The target is a thioredoxin-like fold domain-containing protein from Archaea.

Target sequence: MGDIVEHTIILFQIPGCCALTRGLANRNYSKILKKICKDAGIAFNDVDPMTVQDILMKLVQEQRPDVWQKVEQNGLSVIMDSFPVVVMDGKIISLGKFNEDDIRKQIFSVAK

Starting antibody Fv, with heavy (HC) and light (LC) chains each numbered sequentially: VH: QITLKESGPTLVKPTQTLTLTCTVSGFSLSKYAVHWIRQPPGKALEWLGVIWSSGLKNYNAAFMSRLTITKDNSKNQVVLTMNNMDPVDTATYYCARAEAFRFTFQYWGQGTLVTVSS VL: DIQMTQSPSSLSASVGDRVTITCKASQDTFGFIAWYQQKPGKAPKLLIYDGSNRATGVPDRFSGSGYGTDFTFTISSLQPEDIATYFCQQYYRRPLTFGQGTKLEIK

Backbone model:
């Protein structure tokens, strides 16, 4: 019987409404991340980006000014091309490329 | 209260340079971008460009060769300059502020009609 | 550039009618579509953003929907004060682009 670790992981992804392949990819990312969080004993939240978009944009502006500069130049397509985004305790740990091994390493670094 | 107001000449001759000033109130140009948008009579709106809070600029490629946008944060002014005006540039010119990151325009100036004719 | 093609170009309807206007984007905009109302001699007024969300103070009779490249704007029960030109805007990619507008008249 182990204690649950008080950390929060949030996955931001494009809703899969318009293409079957996007819906399948979204479920796969969620499945991978849920397993990692379960293994690490960390809470996982899967949120609709349209309900918390302001929060994600603020985090990108603050933590990834290099990406935000591209948003200013090219538009919101830059953010949409960077999904899924993973945030741990208010810190962006994945943006632009979903790397399971890197994400697992970062999540386990704060487990206990 | 957020306001924007365009000012400048209403009649310009072909080949001349147009200069329009957008005066803003109720928000800081150091925190918000201002866009220029025009509407030829009876036609679609055309996005001209933006000046960001940082001073970075983006122009619509169709106008880029003759368009300059500048600002003075302390005067609350954004200035549009468009060279080599032509009768097809006759339009109502608006300055507008978008909502944060959505780039939808909730705040518009009243617009100023600029007629280009000899 | 993303082209916004709007139809119809003009429309005549009676008070109480359901009015439907469409926009087609030349490429996927991921729902970053706005709809505006513009009365003669006035600046545009934002009605709908992010495809389906009403801006503050906009009556419930105005709605938006759509997916991919096809977007619909609806007035559920036309009122006399709704005489205006309506147009869409995409804000997914620069340059920002607008539909050519639909002029709405009351019979």
């Amino acid at each position: 019987m182990g204690d649950i670790v008080e950390h929060t992981i949030i996955l931001f992804q494009i809703p899969g409404c318009c293409a079957l392949t996007r819906g399948l990819a979204n479920r796969n990312y969620s499945k991978i991340l849920k397993k990692i969080c379960k293994d690490a004993g960390i809470a996982f939240n899967d949120v609709d980006p349209m309900t918390v978009q302001d929060i994600l944009m603020k985090l990108v502006q603050e933590q990834r000014p290099d990406v935000w500069q591209k948003v200013e130049q090219n538009g919101l397509s830059v953010i949409m091309d960077s999904f899924p985004v993973v945030v741990m305790d208010g810190k962006i740990i994945s943006l632009g490329k979903f790397n399971e091994d890197d994400i697992r390493k970062q999540i386990f670094s704060v487990a206990k | 209260q957020i306001t924007l107001k365009e000012s400048g000449p209403t009649l310009v001759k072909p080949t001349q340079t147009l200069t329009l000033t957008c005066t803003v109130s109720g928000f800081s140009l150091s925190k918000y971008a201002v866009h220029w948008i025009r509407q030829p009579p009876g036609k679609a709106l055309e996005w001209l460009g933006v000046i960001w809070s940082s001073g970075l600029k983006n122009y619509n490629a169709a106008f880029m060769s003759r368009l300059t946008i500048t600002k003075d944060n302390s005067k609350n002014q954004v200035v549009l300059t468009m060279n080599n005006m032509d009768p097809v540039d006759t339009a109502t010119y608006y300055c507008a502020r978008a909502e944060a990151f959505r780039f939808t325009f909730q705040y518009w100036g009243q617009g100023t009609l600029v007629t280009v004719s000899s | 550039d993303i082209q916004m093609t709007q139809s119809p170009s003009s429309l005549s309807a009676s008070v109480g009618d359901r009015v439907t206007i469409t926009c087609k984007a030349s490429q996927d905009t991921f729902g970053f579509i706005a709809w505006y109302q513009q009365k003669p001699g006035k600046a545009p007024k934002l009605l709908i953003y992010d495809g389906s969300n009403r801006a503050t103070g906009v009556p419930d009779r105005f709605s938006g929907s759509g997916y991919g490249t096809d977007f619909t704007f609806t007035i559920s029960s036309l009122q006399p004060e709704d005489i205006a030109t309506y147009f869409c805007q995409q804000y997914y990619r620069r340059p920002l682009t607008f539909g050519q507008g639909t002029k709405l008249e009351i019979k």

All structures and binding outcomes here are computed predictions, with no experiment behind them.

## Mutant 1

Problem: Is the mutant with HC p.Asn58Leu and p.Phe103Met plus LC p.Tyr92Met and p.Arg94Asn predicted to bind more strongly than the starting design?

Solution: No, it is predicted to bind more weakly, so the start remains the running best. The original residues rest against target Gln73 through Ser77 and Met80. The mutant cannot be placed reliably, leaving the cause unclear.

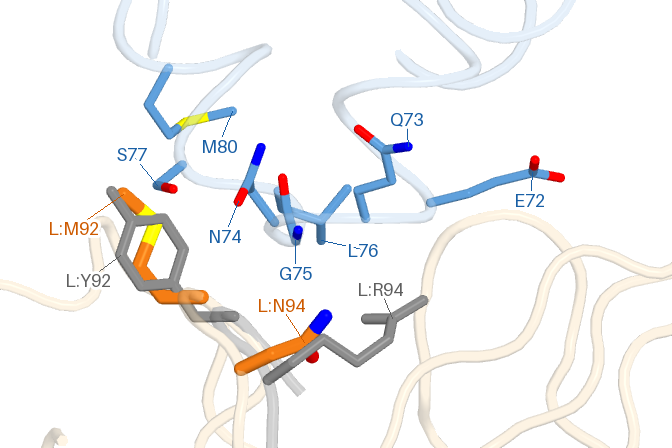
LC p.Tyr92Met and p.Arg94Asn near target Asn74, Leu76 and Met80, with old side chains gray, new ones orange and target residues blue. The close-ups each come from a single predicted structure, whose polar contacts are dashed; a bond that most other predictions lack is treated as absent in the text.

## Mutant 2

Problem: Would you keep or drop HC p.Phe101Trp with LC p.Tyr92Asp, p.Arg93Lys and p.Arg94Ile?

Solution: Drop it; predicted binding suffers. Beforehand, HC Phe101 meets target Met57, and LC Tyr92 covers target Leu76 and Met80. Aspartate may suit that nonpolar patch poorly, but the mutant's position is too uncertain to blame any one replacement.

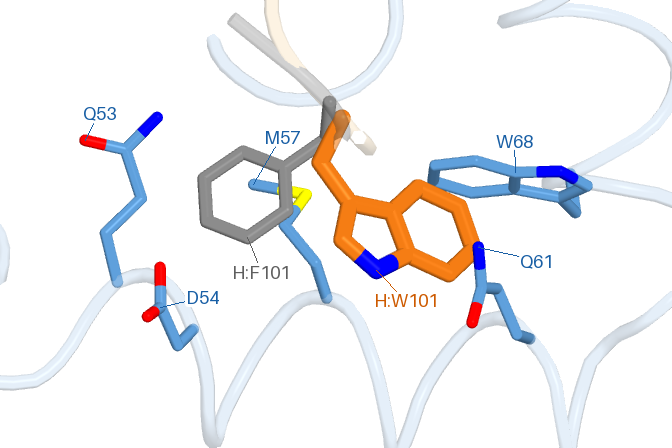
HC p.Phe101Trp, overlaid on the earlier design's pose, near target Met57, Gln61 and Trp68.

## Mutant 3

Problem: Is it correct to say that LC p.Asp50Asn with p.Arg94Ile outperforms the running best?

Solution: Correct; it is predicted to bind far better and becomes the running best. LC Asp50 only grazes target Gln53, whereas neutral Asn50 lies against it and hydrogen-bonds to target Asp54. LC Ile94 preserves arginine's backbone bond to target Asn74 and contact with Gly75. Elsewhere, HC Asn58 and Ala100 gain hydrogen bonds to target Glu72 and Gln61. Removing an acid near another acid may help, though neither replacement is tested alone.

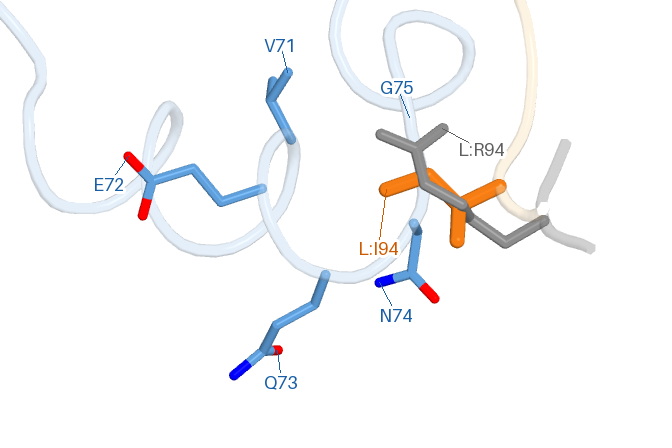
LC p.Arg94Ile beside target Gln73, Asn74 and Gly75.

## Mutant 4

Problem: Estimate whether LC p.Asn50Asp with p.Tyr92Phe improves, impairs or maintains binding.

Solution: It is predicted to impair binding greatly and is dropped. LC Phe92 retains tyrosine's contacts, but LC Asp50 trades a hydrogen bond for a negative charge close to target Asp54. LC Phe30 also loses its backbone bond to target Gln53. Repulsion plausibly contributes when the acids sit this close.

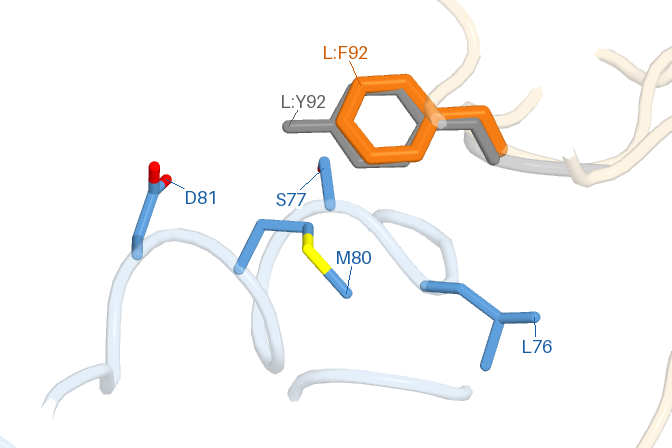
LC p.Tyr92Phe beside target Leu76, Ser77 and Met80.

## Mutant 5

Problem: What is HC p.Trp52Met with LC p.Phe32Thr likely to do to binding?

Solution: It is expected to diminish binding, so the running best stands. HC Met52 still meets target Glu72. LC Phe32 spans target Gln53, Met57, Leu76 and Met80, while the small threonine reaches only Leu76. Lost nonpolar coverage seems the likelier cause.

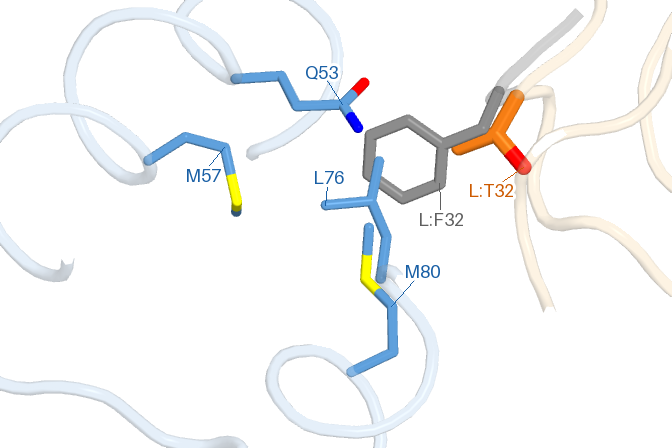
LC p.Phe32Thr among target Gln53, Met57, Leu76 and Met80.

## Mutant 6

Problem: Is the mutant with LC p.Phe32Trp and p.Tyr91Val predicted to bind more strongly?

Solution: No, it is predicted to bind more weakly and is set aside. LC Trp32 keeps phenylalanine's partners, but LC Val91 hardly reaches target Leu76, against which tyrosine rests. Hydrogen bonds to target Glu72 and Gln53 also disappear. Either the shorter valine or the bulkier tryptophan could disturb the fit.

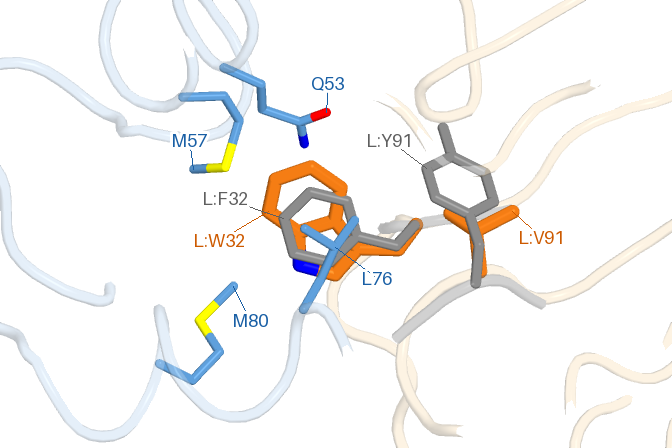
LC p.Phe32Trp and p.Tyr91Val near target Gln53, Leu76 and Met80.

## Mutant 7

Problem: Would you keep or drop LC p.Tyr49Trp, p.Asn50Pro, p.Tyr91Lys and p.Tyr92Phe together?

Solution: Drop them; predicted binding suffers badly. LC framework position 49 stays marginal, and LC Phe92 preserves the old contacts. LC Pro50 gives up the hydrogen bond to target Asp54, while LC Lys91 brings a charged side chain against nonpolar target Leu76. Both could be costly.

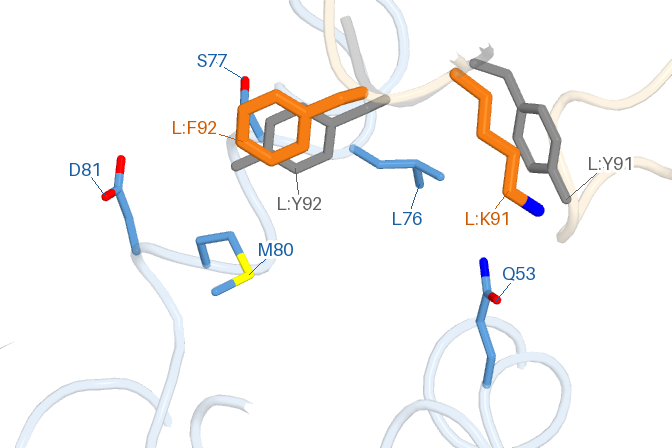
LC p.Tyr92Phe and p.Tyr91Lys near target Gln53, Leu76 and Met80.

## Mutant 8

Problem: Is it correct to say that HC p.Leu56Arg with LC p.Arg93Lys outperforms the running best?

Solution: Correct; modelled binding improves, and both replacements carry forward. HC Leu56 only brushes target Gln69 and Glu72, but the longer, positive arginine lies along Gln69 and forms a salt bridge with Glu72. LC Lys93 stays against target Ser77 without arginine's hydrogen bond. The salt bridge is a plausible benefit, though it is not isolated.

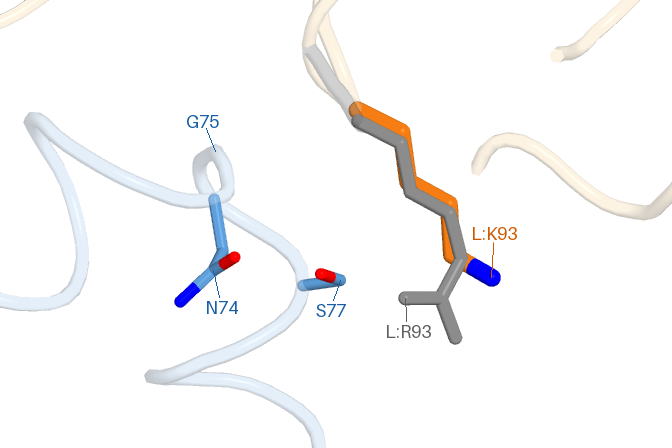
LC p.Arg93Lys near target Asn74, Gly75 and Ser77.

## Mutant 9

Problem: Estimate whether HC p.Ser30Thr with p.Ala100Ile improves, impairs or maintains binding.

Solution: It is predicted to maintain binding, and the running best stays. HC position 30 makes no lasting target contact either way. HC Ile100 loses alanine's backbone bond to target Gln61, and LC Asn50 releases target Asp54, while LC Phe32 gains target Met50. Those bonds seem dispensable or compensated.

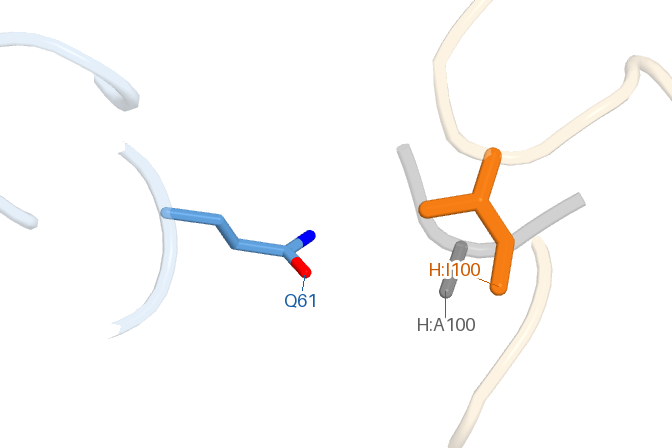
HC p.Ala100Ile beside target Gln61.

## Mutant 10

Problem: What is LC p.Tyr92Val with p.Ile94Arg likely to do to binding?

Solution: It is expected to diminish binding and is dropped. Both positions keep their backbone hydrogen bonds, but LC Val92 no longer covers target Leu76 and Met80, and LC Arg94 loses target Gly75. HC Asn58 also loses its bonds to the target backbone. Side-chain coverage apparently matters even when this LC loop remains anchored.

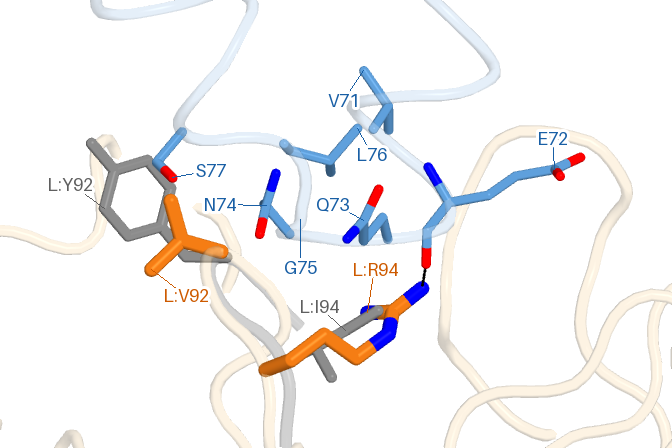
LC p.Tyr92Val and p.Ile94Arg along target Asn74 through Ser77.

## Mutant 11

Problem: Is the mutant with HC p.Ala100Glu and p.Arg102Met predicted to bind more strongly?

Solution: No, predicted binding is comparable, and neither replacement is adopted. HC Glu100 loses the backbone bond to target Gln61, and HC Met102 forfeits the salt bridge to target Asp54. New contacts from HC Phe103 to target Gly75 and LC Phe32 to target Met50 may compensate.

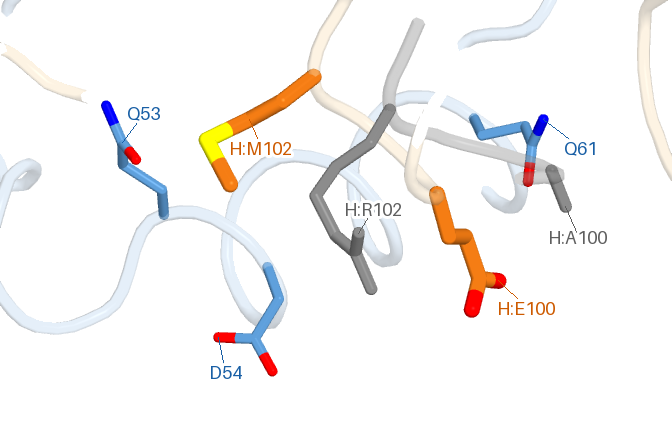
HC p.Arg102Met and p.Ala100Glu near target Gln53, Asp54 and Gln61.

## Mutant 12

Problem: Would you keep or drop HC p.Phe103Met with LC p.Tyr91Arg?

Solution: Drop it; computed binding falls sharply. HC Phe103 presses against target Val71 and Leu76, whereas methionine only skims Val71 and Gly75. LC Arg91 bonds to target Gln53 and still meets Leu76, but LC Asn50 loses its bond to target Asp54. Removing two rings and adding charge beside a leucine probably spoils a hydrophobic fit.

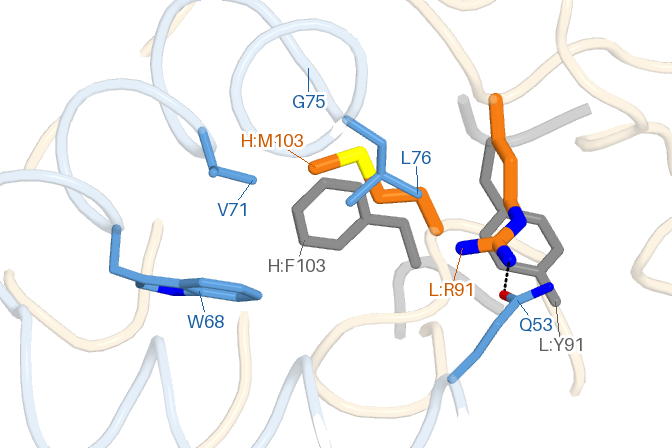
HC p.Phe103Met and LC p.Tyr91Arg near target Gln53, Val71 and Leu76.

## Mutant 13

Problem: Is it correct to say that HC p.Ala100Lys with LC p.Tyr92Arg, p.Lys93Tyr and p.Ile94Leu outperforms the running best?

Solution: Incorrect; it is predicted to underperform and is discarded. LC Tyr93 and Leu94 preserve their predecessors' contacts. LC Arg92 gains a salt bridge to target Asp81 but stops covering Leu76 and Met80, perhaps a poor exchange. Hydrogen bonds to target Gln61 and Asp54 vanish too, so the blame may be shared.

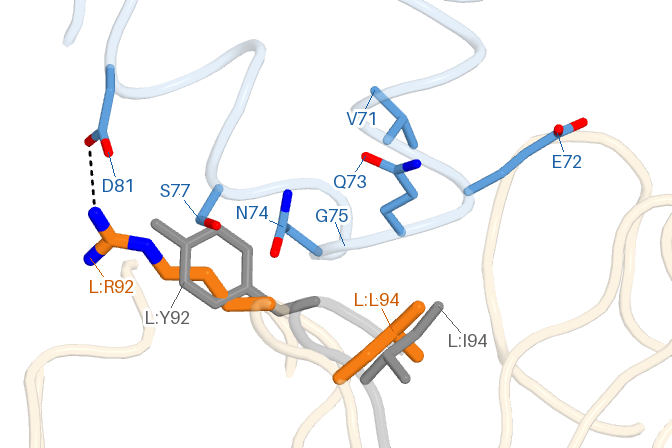
LC p.Tyr92Arg and p.Ile94Leu near target Asn74, Ser77 and Asp81.

## Mutant 14

Problem: Estimate whether HC p.Ala100Ile with LC p.Phe30Tyr, p.Asn50Asp and p.Tyr92Phe improves, impairs or maintains binding.

Solution: It is predicted to maintain binding, leaving the running best unchanged. LC Phe92 keeps its contacts, LC Tyr30 holds target Met80 but loses Ile14, and hydrogen bonds to target Gln53, Asp54 and Gln61 disappear. Mutant 4's damaging pair is tolerated here, perhaps because LC Asp50 no longer crowds target Asp54. The contacts do not fully explain this.

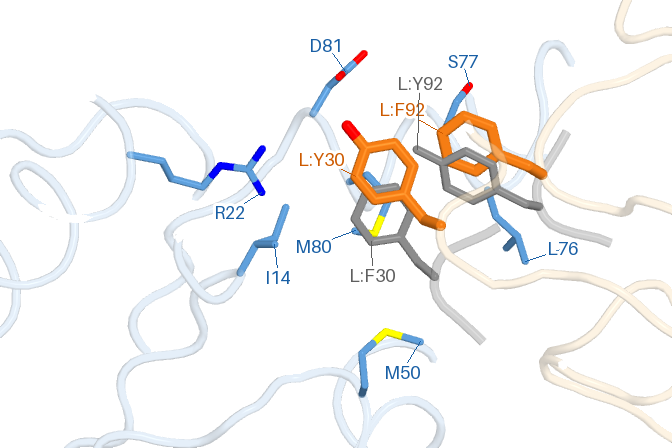
LC p.Tyr92Phe and p.Phe30Tyr near target Ile14, Leu76 and Met80.

## Mutant 15

Problem: What is HC p.Asn58Thr with LC p.Phe30Tyr, p.Gly31Leu and p.Tyr92Leu likely to do to binding?

Solution: It is expected to enhance binding and becomes the running best. LC Leu31 settles against target Met50, which glycine scarcely reaches, and LC Phe32 joins it. LC Tyr30 and Leu92 preserve the nonpolar contacts at their positions. HC Thr58 lies against target Glu72 and Gln73, keeping the bond to the Glu72 backbone. Together, the added contacts may outweigh several lost hydrogen bonds.

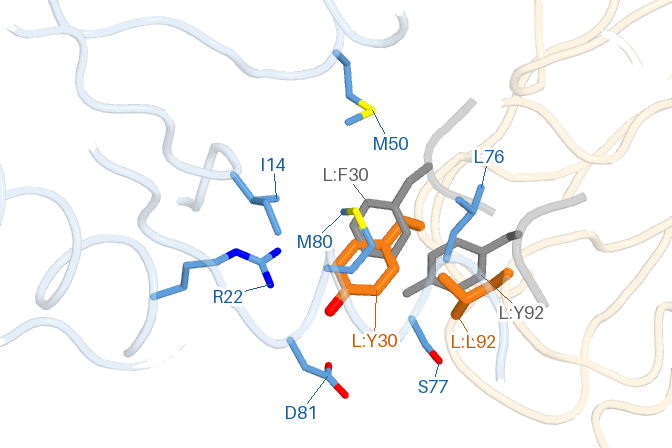
LC p.Tyr92Leu and p.Phe30Tyr near target Ile14, Leu76 and Met80.

## Mutant 16

Problem: Is the mutant with LC p.Phe32Gly and p.Leu92Phe predicted to bind more strongly?

Solution: No, it is predicted to bind more weakly and is dropped. LC Phe92 matches leucine's contacts, but LC Gly32 abandons target Met50, Leu76 and Met80. Other LC residues pick up target Met50 and Leu76, apparently without making up for the missing ring.

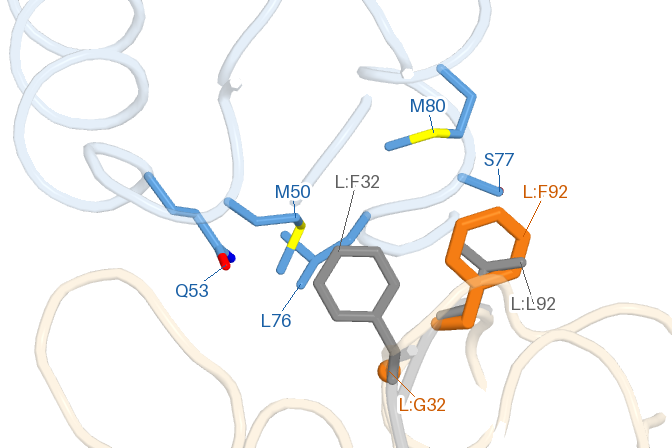
LC p.Leu92Phe and p.Phe32Gly near target Met50, Leu76 and Met80.

## Mutant 17

Problem: Would you keep or drop HC p.Arg56Leu with LC p.Tyr30Asn?

Solution: Drop it; predicted binding suffers. HC Leu56 retains target Gln69 but cannot form the salt bridge to Glu72. Small, polar LC Asn30 loses the ring's hold on target Ile14 and Met80, and LC Leu92 also slips off Met80. Either replacement could account for the decline.

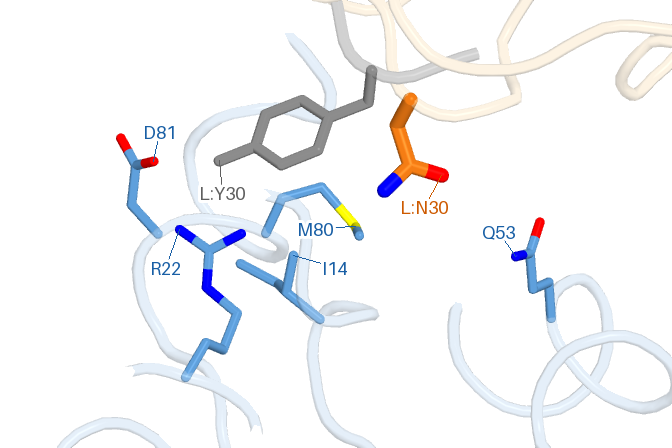
LC p.Tyr30Asn near target Ile14, Gln53 and Met80.

## Mutant 18

Problem: Is it correct to say that LC p.Leu31His with p.Phe32Met outperforms the running best?

Solution: Incorrect; predicted binding is on par, so the running best stays. LC His31 keeps target Met50 and adds a hydrogen bond to target Gln53, while LC Asn50 loses its own. LC Met32 releases target Met50 but still covers Leu76 and Met80, suggesting that a sizeable nonpolar chain can stand in for the ring.

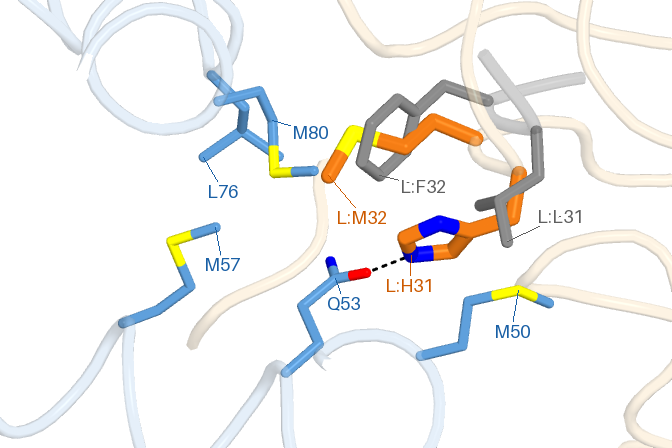
LC p.Phe32Met and p.Leu31His near target Met50, Gln53, Leu76 and Met80.

## What the target favors

The overall best is mutant 15, predicted to bind far better than the start, with a confidently modelled interface. It carries HC p.Leu56Arg and p.Asn58Thr, plus LC p.Phe30Tyr, p.Gly31Leu, p.Asp50Asn, p.Tyr92Leu, p.Arg93Lys and p.Arg94Ile.

Final sequence: VH: QITLKESGPTLVKPTQTLTLTCTVSGFSLSKYAVHWIRQPPGKALEWLGVIWSSGRKTYNAAFMSRLTITKDNSKNQVVLTMNNMDPVDTATYYCARAEAFRFTFQYWGQGTLVTVSS VL: DIQMTQSPSSLSASVGDRVTITCKASQDTYLFIAWYQQKPGKAPKLLIYNGSNRATGVPDRFSGSGYGTDFTFTISSLQPEDIATYFCQQYLKIPLTFGQGTKLEIK

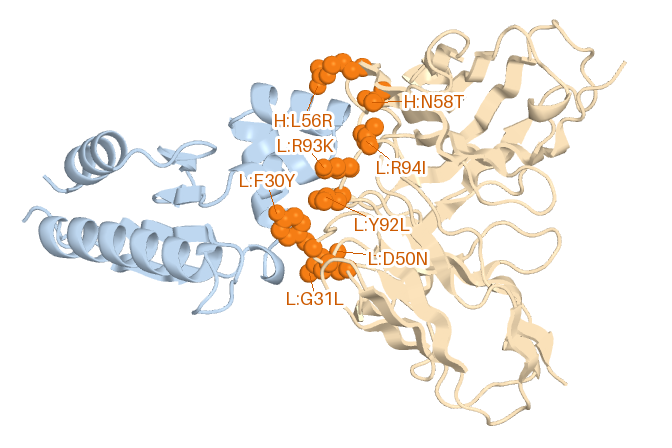
The final complex, with the target pale blue, the binder pale orange and side chains that differ from the start as orange spheres.

Because every mutant combines replacements, preferences at single positions are inferences. The predictions chiefly favor nonpolar coverage of target Ile14, Met50, Leu76 and Met80. That means an aromatic ring at LC 30, leucine or histidine at LC 31, phenylalanine or methionine at LC 32, and leucine or tyrosine at LC 92. HC Phe103 extends the coverage to target Val71, and HC Phe101 to target Met57 and Trp68.

Around this patch, the favored designs pair the backbones of LC 92 and 94 with target Asn74, Leu76 and Ser77, with isoleucine at LC 94. HC Trp52, Thr58 and positive Arg56 surround target Glu72, while neutral LC Asn50 faces target Gln53. HC 100 and 102 appear more tolerant of change.

The predictions argue against small residues at LC 32, short or charged ones at LC 91 and 92, and an acid at LC 50 when it sits close to target Asp54. They disfavor gaining a salt bridge or hydrogen bond at the cost of covering target Leu76 and Met80.